The starting design is a 63-residue minibinder set against the UbiC transcription regulator-associated domain-containing protein from Micromonospora. All structures and binding outcomes described here come from computation, not from measurement.

The target sequence, which may be one domain of the protein: MGQPRWNTTSDRYLSPTVGDAWAAEAAASGQRGTQRILDATTLPAPDDIAQMLGLPAGASVVRRRRLILADDQPVELATSYWAASLADLTVLGDPQKIPGGTARFLAELGYHPVEVREDLTARMSTTEEEMVLQGRVPQLVQSEPVLVLTRIQLDESGQPFQVDVNVMREGQHTRYVRQAG

The starting binder: SNTTRIVELIVSAFKDNGDVYLLPEVTVTITDADGNETETTKYYVKPADEGLDINTDELEKLQ

Computed backbone of the complex, before any changes:
Amino acid sequence: MGQPRWNTTSDRYLSPTVGDAWAAEAAASGQRGTQRILDATTLPAPDDIAQMLGLPAGASVVRRRRLILADDQPVELATSYWAASLADLTVLGDPQKIPGGTARFLAELGYHPVEVREDLTARMSTTEEEMVLQGRVPQLVQSEPVLVLTRIQLDESGQPFQVDVNVMREGQHTRYVRQAG
Amino acid sequence: SNTTRIVELIVSAFKDNGDVYLLPEVTVTITDADGNETETTKYYVKPADEGLDINTDELEKLQ
């Protein structure tokens, strides 16, 4: 009864053996990809994040935010969430670059994404998002259309361990490929 | 197997006349045993507030 699943260009972000996945993706398009860690902190989960992680309302999560750049231009705000019981007091909560990337770190702890669920929406950006994307005070930013990818990674027991909310500026896209033969 | 079928979905967002939309585009490439390729692209425009589940039957209709 199984259907072929989509493979996505984001699959390299899930691999524990791929280095800087964004740099590799940007290079395939002829661009220089960089990223900047904005912050990493523990906070009460937003309701939708708690629900997606299978946590009680108000449970603590570690939130890690990254600004994604193509040719030095901000193109995406990427936010990752983990339960605090998993991520608190780890490098995930440290606002420094993680050597080898988060996927390798999680794999070393035994977390492997055997299922990935992705949903796409579009909306106008928020003021908070634009302060980061444009690097300006709230009075000077303007909203723009954004593509929002929400991704849930589940381990082999079916437990969600990571939620990503990736806000992509106009001109960005997501790409999915599957072979059906 | 002597035939290959590749399905590619590209999703982007855009604003038109004050409203935000999703633009899913599906390209199907069929390569036969001799290496000949046939490529067809279809798309539709979806209101942003409906969202898009990439595993939905709606996208299967474009393939």

The binder's first strand runs alongside a target strand, with Arg5, Val7, Leu9 and Val11 making backbone hydrogen bonds to target Ala180, Arg178, Tyr176 and Thr174. Its second strand lays Val20 and Leu22 across target residues 121 to 124, and a later loop pairs with the backbone of target Leu120 through Leu52. Each step makes substitutions in the working design, the best binder so far, and is judged against it.

## Step 1: positions 13 and 51

What comes of changing alanine 13 to isoleucine and glycine 51 to serine?

The variant is predicted to bind worse. In the first strand, Ala13 rests on target Leu147, while the larger Ile13 also reaches Ala122, Pro145, Val146 and Glu170. Ser51 meets target Thr121, but its loop loses contacts with target Ala122, Leu120 and Trp6. Either addition of bulk may displace that loop.

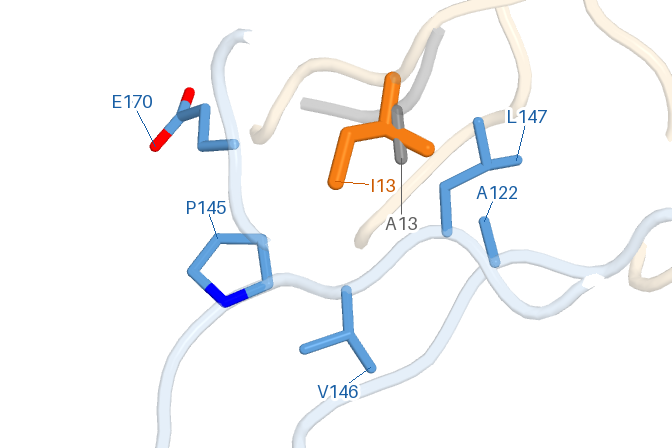
Alanine 13 to isoleucine near target Pro145, Val146 and Leu147, with the old side chain gray, the new one orange and target residues blue. Only one of the repeated predictions is pictured each time, with dashes for its possible hydrogen bonds; a bond that most other predictions lack is treated as absent in the text.

## Step 2: position 53

How does the design respond to changing aspartate 53 to arginine?

It comes out ahead in the prediction. This loop position had held a negative charge near target Asp119, and arginine replaces the likely repulsion with a salt bridge. Next door, binder Ile54 trades a hydrogen bond to target Trp6 for backbone pairing with Glu118, while binder Leu59 settles against that tryptophan. Arg53 joins the working design.

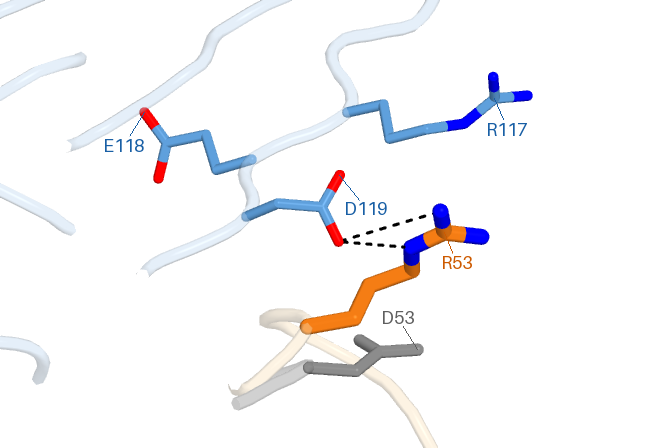
Aspartate 53 to arginine, with target Arg117, Glu118 and Asp119.

## Step 3: positions 8, 22 and 60

What follows from changing glutamate 8 to alanine, leucine 22 to methionine and glutamate 60 to leucine?

The result is far inferior by the score, and it cannot be placed reliably on the target. Binder Glu8 and Glu60 had formed salt bridges with target Arg175 and Arg178, and Leu22 had covered target Thr121 and Ala122. Removing both acids is a plausible cause, though the methionine may contribute.

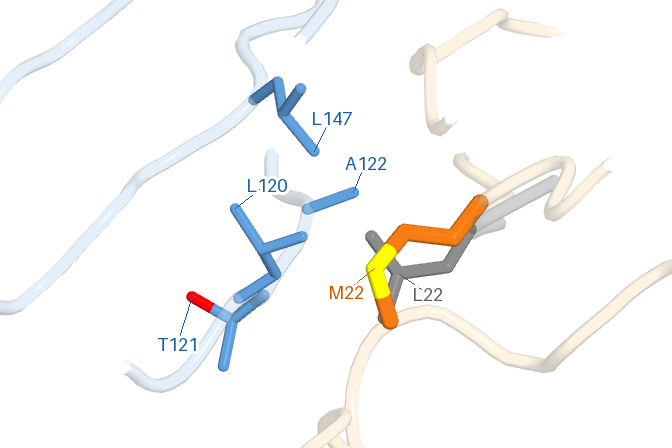
Leucine 22 to methionine, with target Leu120, Thr121, Ala122 and Leu147.

## Step 4: positions 6, 9 and 15

How do isoleucine 6 to leucine, leucine 9 to phenylalanine and lysine 15 to glutamine fare together?

These first-strand substitutions come out behind in the prediction. Leu6 sits more fully against target Val177 and Gln179, Phe9 keeps target Trp6 and Tyr176 as partners, and Gln15 stays on target Met124 and Pro145. The contacts do not explain the decline.

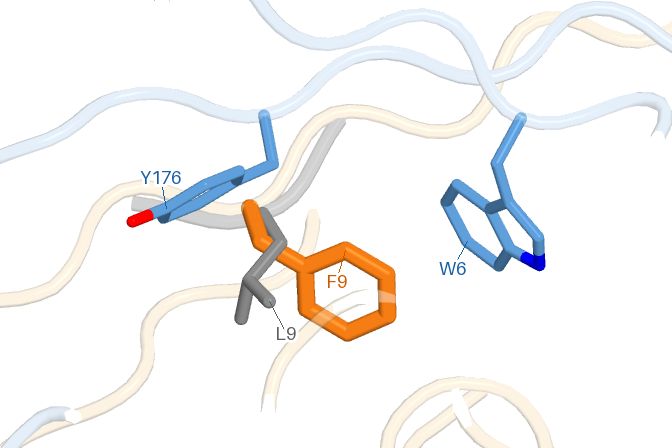
Leucine 9 to phenylalanine beside target Trp6 and Tyr176.

## Step 5: position 12

What is the effect of changing serine 12 to proline?

Predicted binding is far worse, with no dependable pose. Ser12 only grazes target Leu147, Gln172 and His173, so the cause probably lies in the backbone. Proline lacks an amide hydrogen and restricts the chain's shape, which could distort the first strand right beside its pairing with target Thr174.

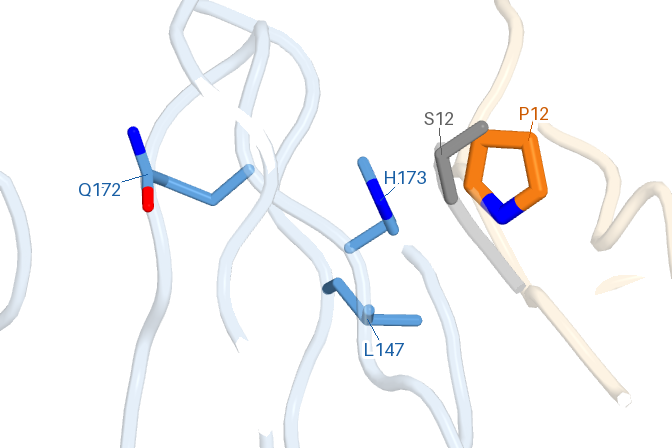
Serine 12 to proline, with target Leu147, Gln172 and His173.

## Step 6: positions 11 and 56

Where do valine 11 to phenylalanine and threonine 56 to alanine leave the design?

They make it inferior by the score. Phe11 keeps valine's contact with target Leu120 and adds Tyr176, while Ala56 in the loop just brushes target Trp6. Despite some gains elsewhere, binder Leu9 loses target Tyr176, and binder Leu22 loses Thr121 and Ala122. The ring may be crowding its neighbours off the surface.

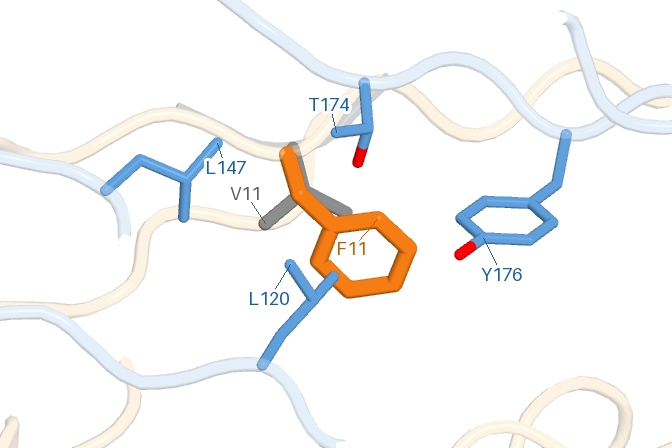
Valine 11 to phenylalanine among target Leu120, Leu147, Thr174 and Tyr176.

## Step 7: positions 22 and 57

What happens on changing leucine 22 to isoleucine and aspartate 57 to glutamine?

The pair comes out far behind in the prediction. Residue 22 keeps target Thr121 but exchanges Ala122 for Leu120 and Leu147, while loop residue 57 has no lasting target contact in either form. Isoleucine branches closer to the backbone and may seat the second strand differently, but the contacts hardly account for so large a drop.

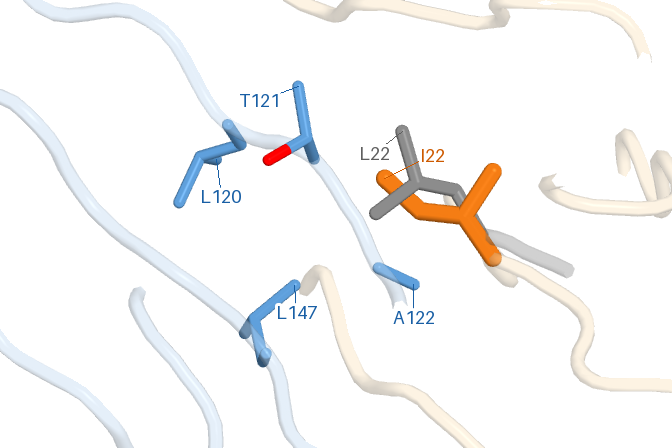
Leucine 22 to isoleucine near target Leu120, Thr121, Ala122 and Leu147.

## Step 8: position 9

What does changing leucine 9 to isoleucine do on its own?

This variant is predicted to bind worse. Ile9 retains the backbone hydrogen bond to target Tyr176 and still touches target Trp6, but it no longer packs against the tyrosine. Since the two side chains are equal in size and similarly nonpolar, shape seems to matter at this aromatic patch.

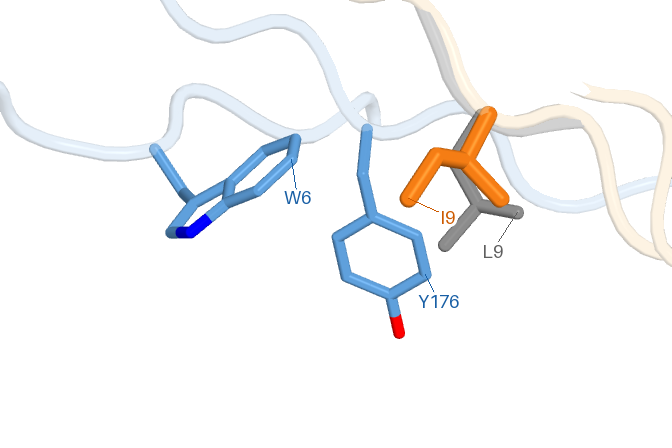
Leucine 9 to isoleucine beside target Trp6 and Tyr176.

## Step 9: position 54

How does the loop take a change of isoleucine 54 to lysine?

By the score the variant is far inferior, and no trustworthy arrangement of the complex emerges. Ile54 had lain against target Glu118 and Tyr176 while pairing with the Glu118 backbone. Lysine might look like a partner for that glutamate, but the position appears to need nonpolar packing, and burying a charge is costly.

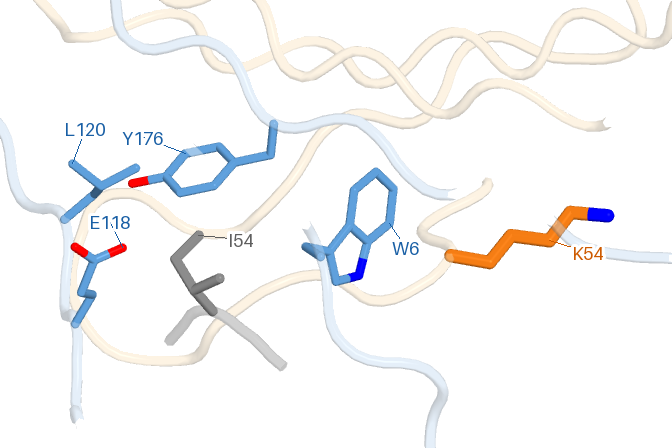
Isoleucine 54 to lysine, laid onto the earlier design's pose, with target Trp6, Glu118, Leu120 and Tyr176.

## Step 10: positions 8, 53 and 56

What results from changing glutamate 8 to arginine, arginine 53 to isoleucine and threonine 56 to phenylalanine?

The combination is predicted to bind far worse. The salt bridges to target Arg175 and Asp119 both disappear, leaving Arg8 against target Val177 and Ile53 scarcely touching the aspartate. Phe56 gains packing with target Trp6 and Tyr176, but this apparently cannot make up for two lost charge pairs.

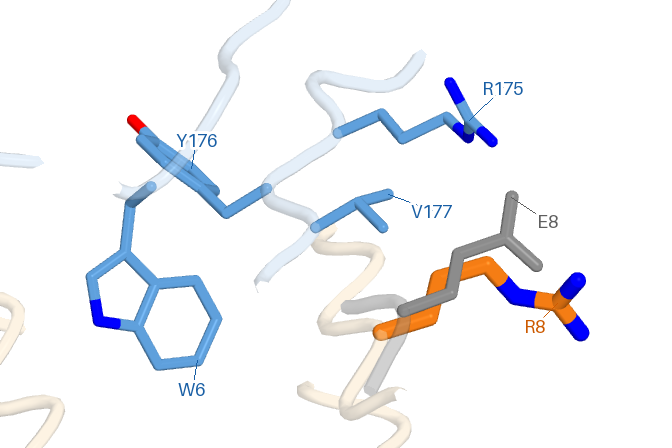
Glutamate 8 to arginine near target Arg175, Tyr176 and Val177.

## Step 11: positions 6, 7 and 17

How do isoleucine 6 to threonine, valine 7 to glutamate and asparagine 17 to aspartate fare together?

The new design is superior by the score. Glu7 preserves valine's contact with target Trp6 and its backbone bond to Arg178, and adds a salt bridge with that arginine. Binder Arg5 no longer sits close to the like charge of Arg178, although binder Gln63 loses its hydrogen bond there. Thr6 touches the target only lightly and Asp17, in a loop, has no consistent contact, so Glu7 is the likeliest contributor, though it is not tested alone. All three are carried forward.

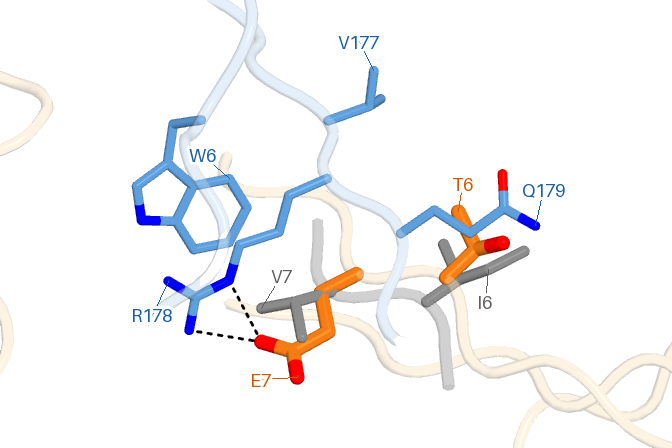
Valine 7 to glutamate and isoleucine 6 to threonine, with target Trp6, Val177, Arg178 and Gln179.

## Step 12: positions 13 and 51

What is the effect of changing alanine 13 to serine and glycine 51 to alanine?

In the prediction, this variant falls far behind. Ser13 keeps target Leu147 but loses Val146, and Ala51, like glycine, only skims target Leu120 and Thr121. A hydroxyl may suit the nonpolar patch poorly, or the loop may depend on glycine's backbone freedom.

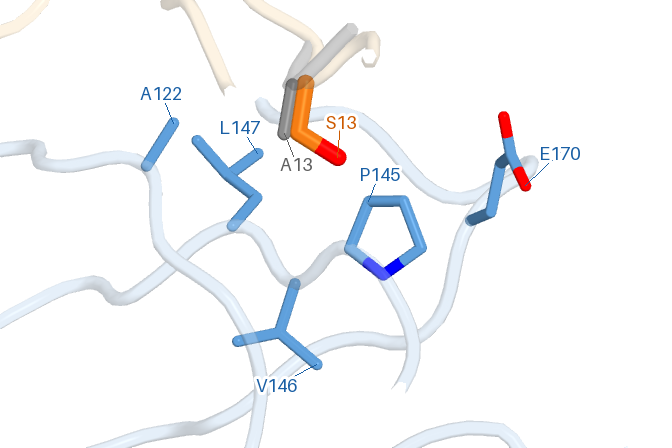
Alanine 13 to serine near target Pro145, Val146 and Leu147.

## Step 13: positions 15 and 24

What comes of changing lysine 15 to arginine and proline 24 to leucine?

The variant is predicted to bind better. Lys15 by now rests only on target Pro145, whereas arginine, with its broad, flat tip, spans Met124 as well. Binder Ile54 also gains contact with target Trp6. Residue 24 makes no persistent target contact, but replacing proline could steady the second strand. Either substitution may be responsible, and both enter the working design.

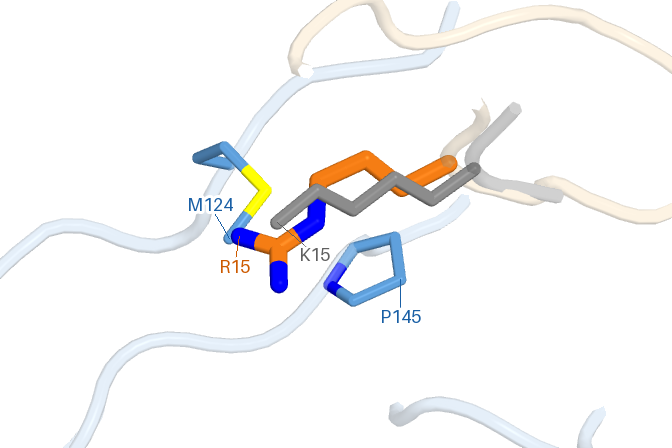
Lysine 15 to arginine beside target Met124 and Pro145.

## Step 14: position 13

What does changing alanine 13 to glycine do?

Predicted binding stays about the same, and the working design keeps alanine. Without the methyl group, packing against target Val146 and Leu147 gives way to faint contact with Ala122 and Leu147. That packing therefore seems dispensable, which suggests that steps 1 and 12 suffer from a bulkier or more polar residue 13, or from replacing Gly51.

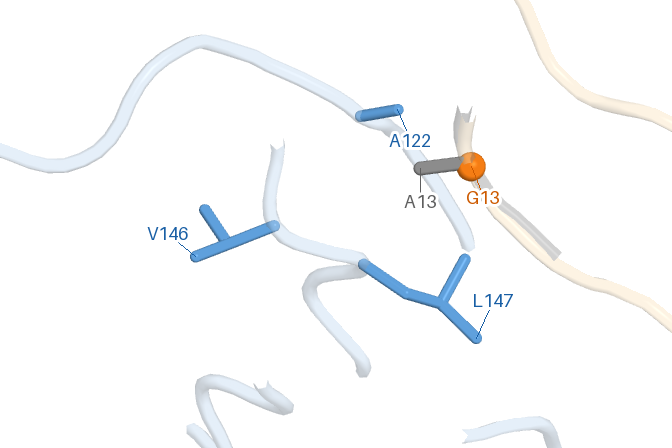
Alanine 13 to glycine near target Ala122, Val146 and Leu147.

## Step 15: positions 5 and 8

Where do arginine 5 to leucine and glutamate 8 to alanine leave the design?

It comes out behind in the prediction. Leu5 maintains the backbone bond to target Ala180, but Ala8 gives up the packing and salt bridge with target Arg175. This fits the earlier losses on replacing Glu8, although each involves other substitutions too.

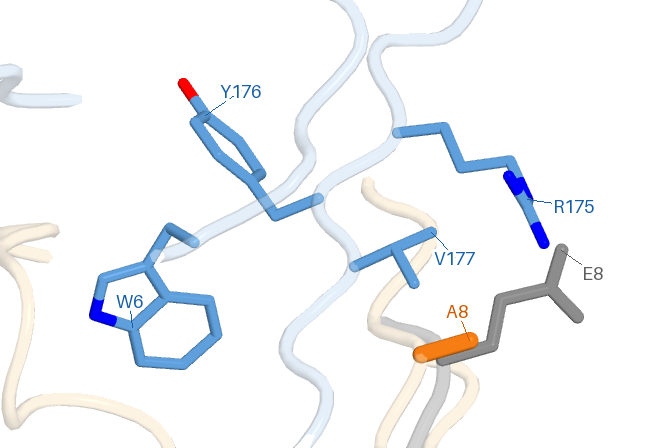
Glutamate 8 to alanine near target Arg175, Tyr176 and Val177.

## Step 16: positions 8, 21 and 54

What follows from changing glutamate 8 to aspartate, tyrosine 21 to phenylalanine and isoleucine 54 to valine?

The result is inferior by the score. Asp8 still bridges to target Arg175, and second-strand residue 21 remains in marginal contact with target Ala122. The shorter Val54 keeps target Trp6, Glu118 and Tyr176 but misses Leu120, and binder Asn55 parts from target Arg5. Looser loop packing is one possible explanation.

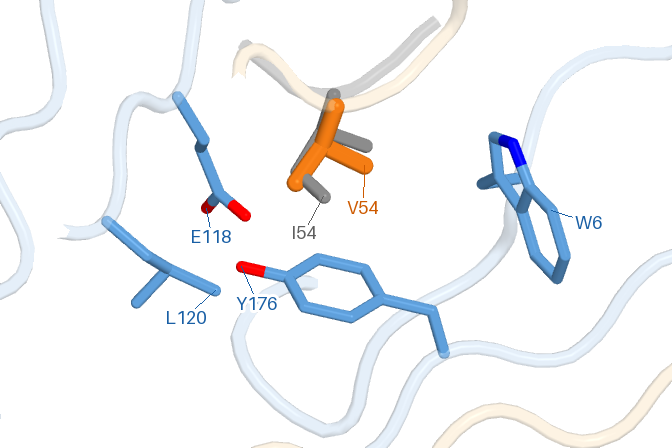
Isoleucine 54 to valine among target Trp6, Glu118, Leu120 and Tyr176.

## Step 17: positions 4 and 11

How does the design respond to changing threonine 4 to arginine and valine 11 to histidine?

It is predicted to bind far worse. Residue 4 stays at the fringe of the interface. His11 adds a hydrogen bond to target Thr174 and reaches Tyr176, but binder Leu9 loses that tyrosine, as in step 6. Binder Ile54 and Asn55 also lose target Trp6 and Arg5, respectively. A ring again seems to crowd the site, this time bringing polar atoms beside target Leu120.

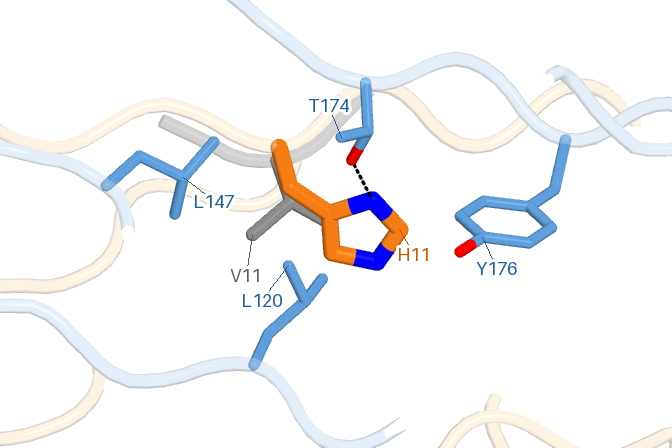
Valine 11 to histidine among target Leu120, Leu147, Thr174 and Tyr176.

## Step 18: positions 9, 10 and 21

What happens on changing leucine 9 to phenylalanine, isoleucine 10 to tyrosine and tyrosine 21 to phenylalanine?

The variant comes out far behind in the prediction. Tyr10 keeps target His173 and Arg175 and adds a hydrogen bond to the latter, while Phe21 still only grazes target Ala122. Phe9 holds its backbone bond but loses packing with target Trp6 and Tyr176, and the binder's loop sheds contacts with target Arg5 and Trp6. Disruption of this patch is a likely cause, though Phe9 keeps both partners in step 4, so its surroundings probably matter.

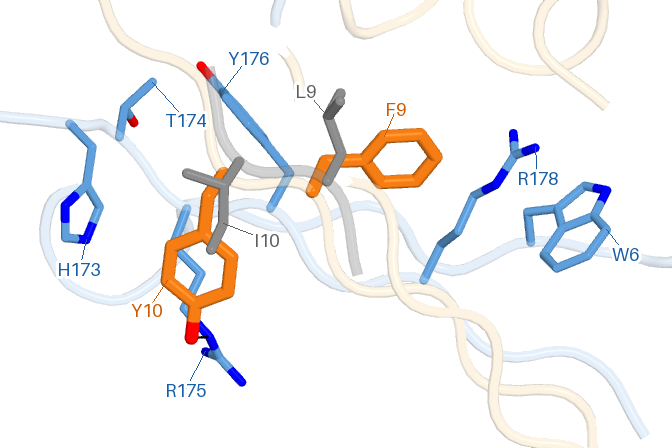
Leucine 9 to phenylalanine and isoleucine 10 to tyrosine, with target Trp6, His173, Arg175 and Tyr176.

## The resulting design

The best design is the one from step 13, which is predicted to bind far better than the start and has a confidently modelled interface. It carries isoleucine 6 to threonine, valine 7 to glutamate, lysine 15 to arginine, asparagine 17 to aspartate, proline 24 to leucine and aspartate 53 to arginine.

Its sequence: SNTTRTEELIVSAFRDDGDVYLLLEVTVTITDADGNETETTKYYVKPADEGLRINTDELEKLQ

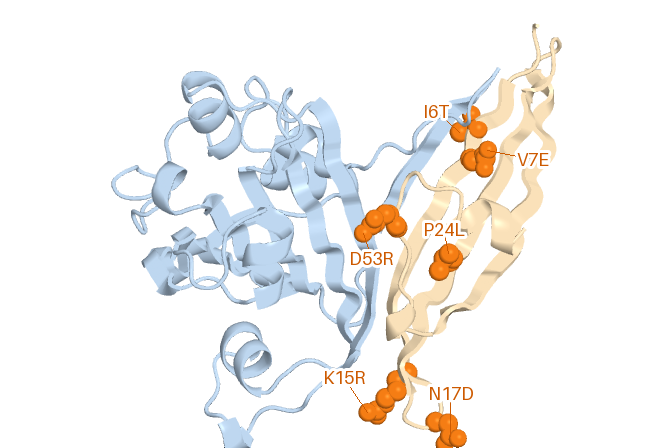
The whole final complex, with the target pale blue, the binder pale orange and side chains that differ from the start as orange spheres.

## What this target wants

The predictions favor a binder that pairs backbone to backbone in two places: its first strand along target residues 174 to 180, and its loop residues 52 and 54 along target Leu120 and Glu118. Around that frame they favor complementary charges, with binder Glu7 and Glu60 facing target Arg178, binder Glu8 facing Arg175 and binder Arg53 facing Asp119. Of these, only Arg53 is tested alone.

The favored packing comes from aliphatic side chains of particular shapes. Binder Leu9 and Ile54 cover target Trp6 and Tyr176, a compact Val11 sits on target Leu120, and Leu22 lies across target Thr121 and Ala122. Alanine or glycine serves at binder position 13, and Arg15 covers target Met124 and Pro145.

The predictions argue against proline at binder position 12, lysine at 54, isoleucine at 9 and an acid next to target Asp119. With less certainty, because the substitutions come in groups, they also discourage rings at 9 or 11 and replacing Glu8, Leu22 or Gly51. Extra contacts at one position are a poor guide when they come at the expense of its neighbours.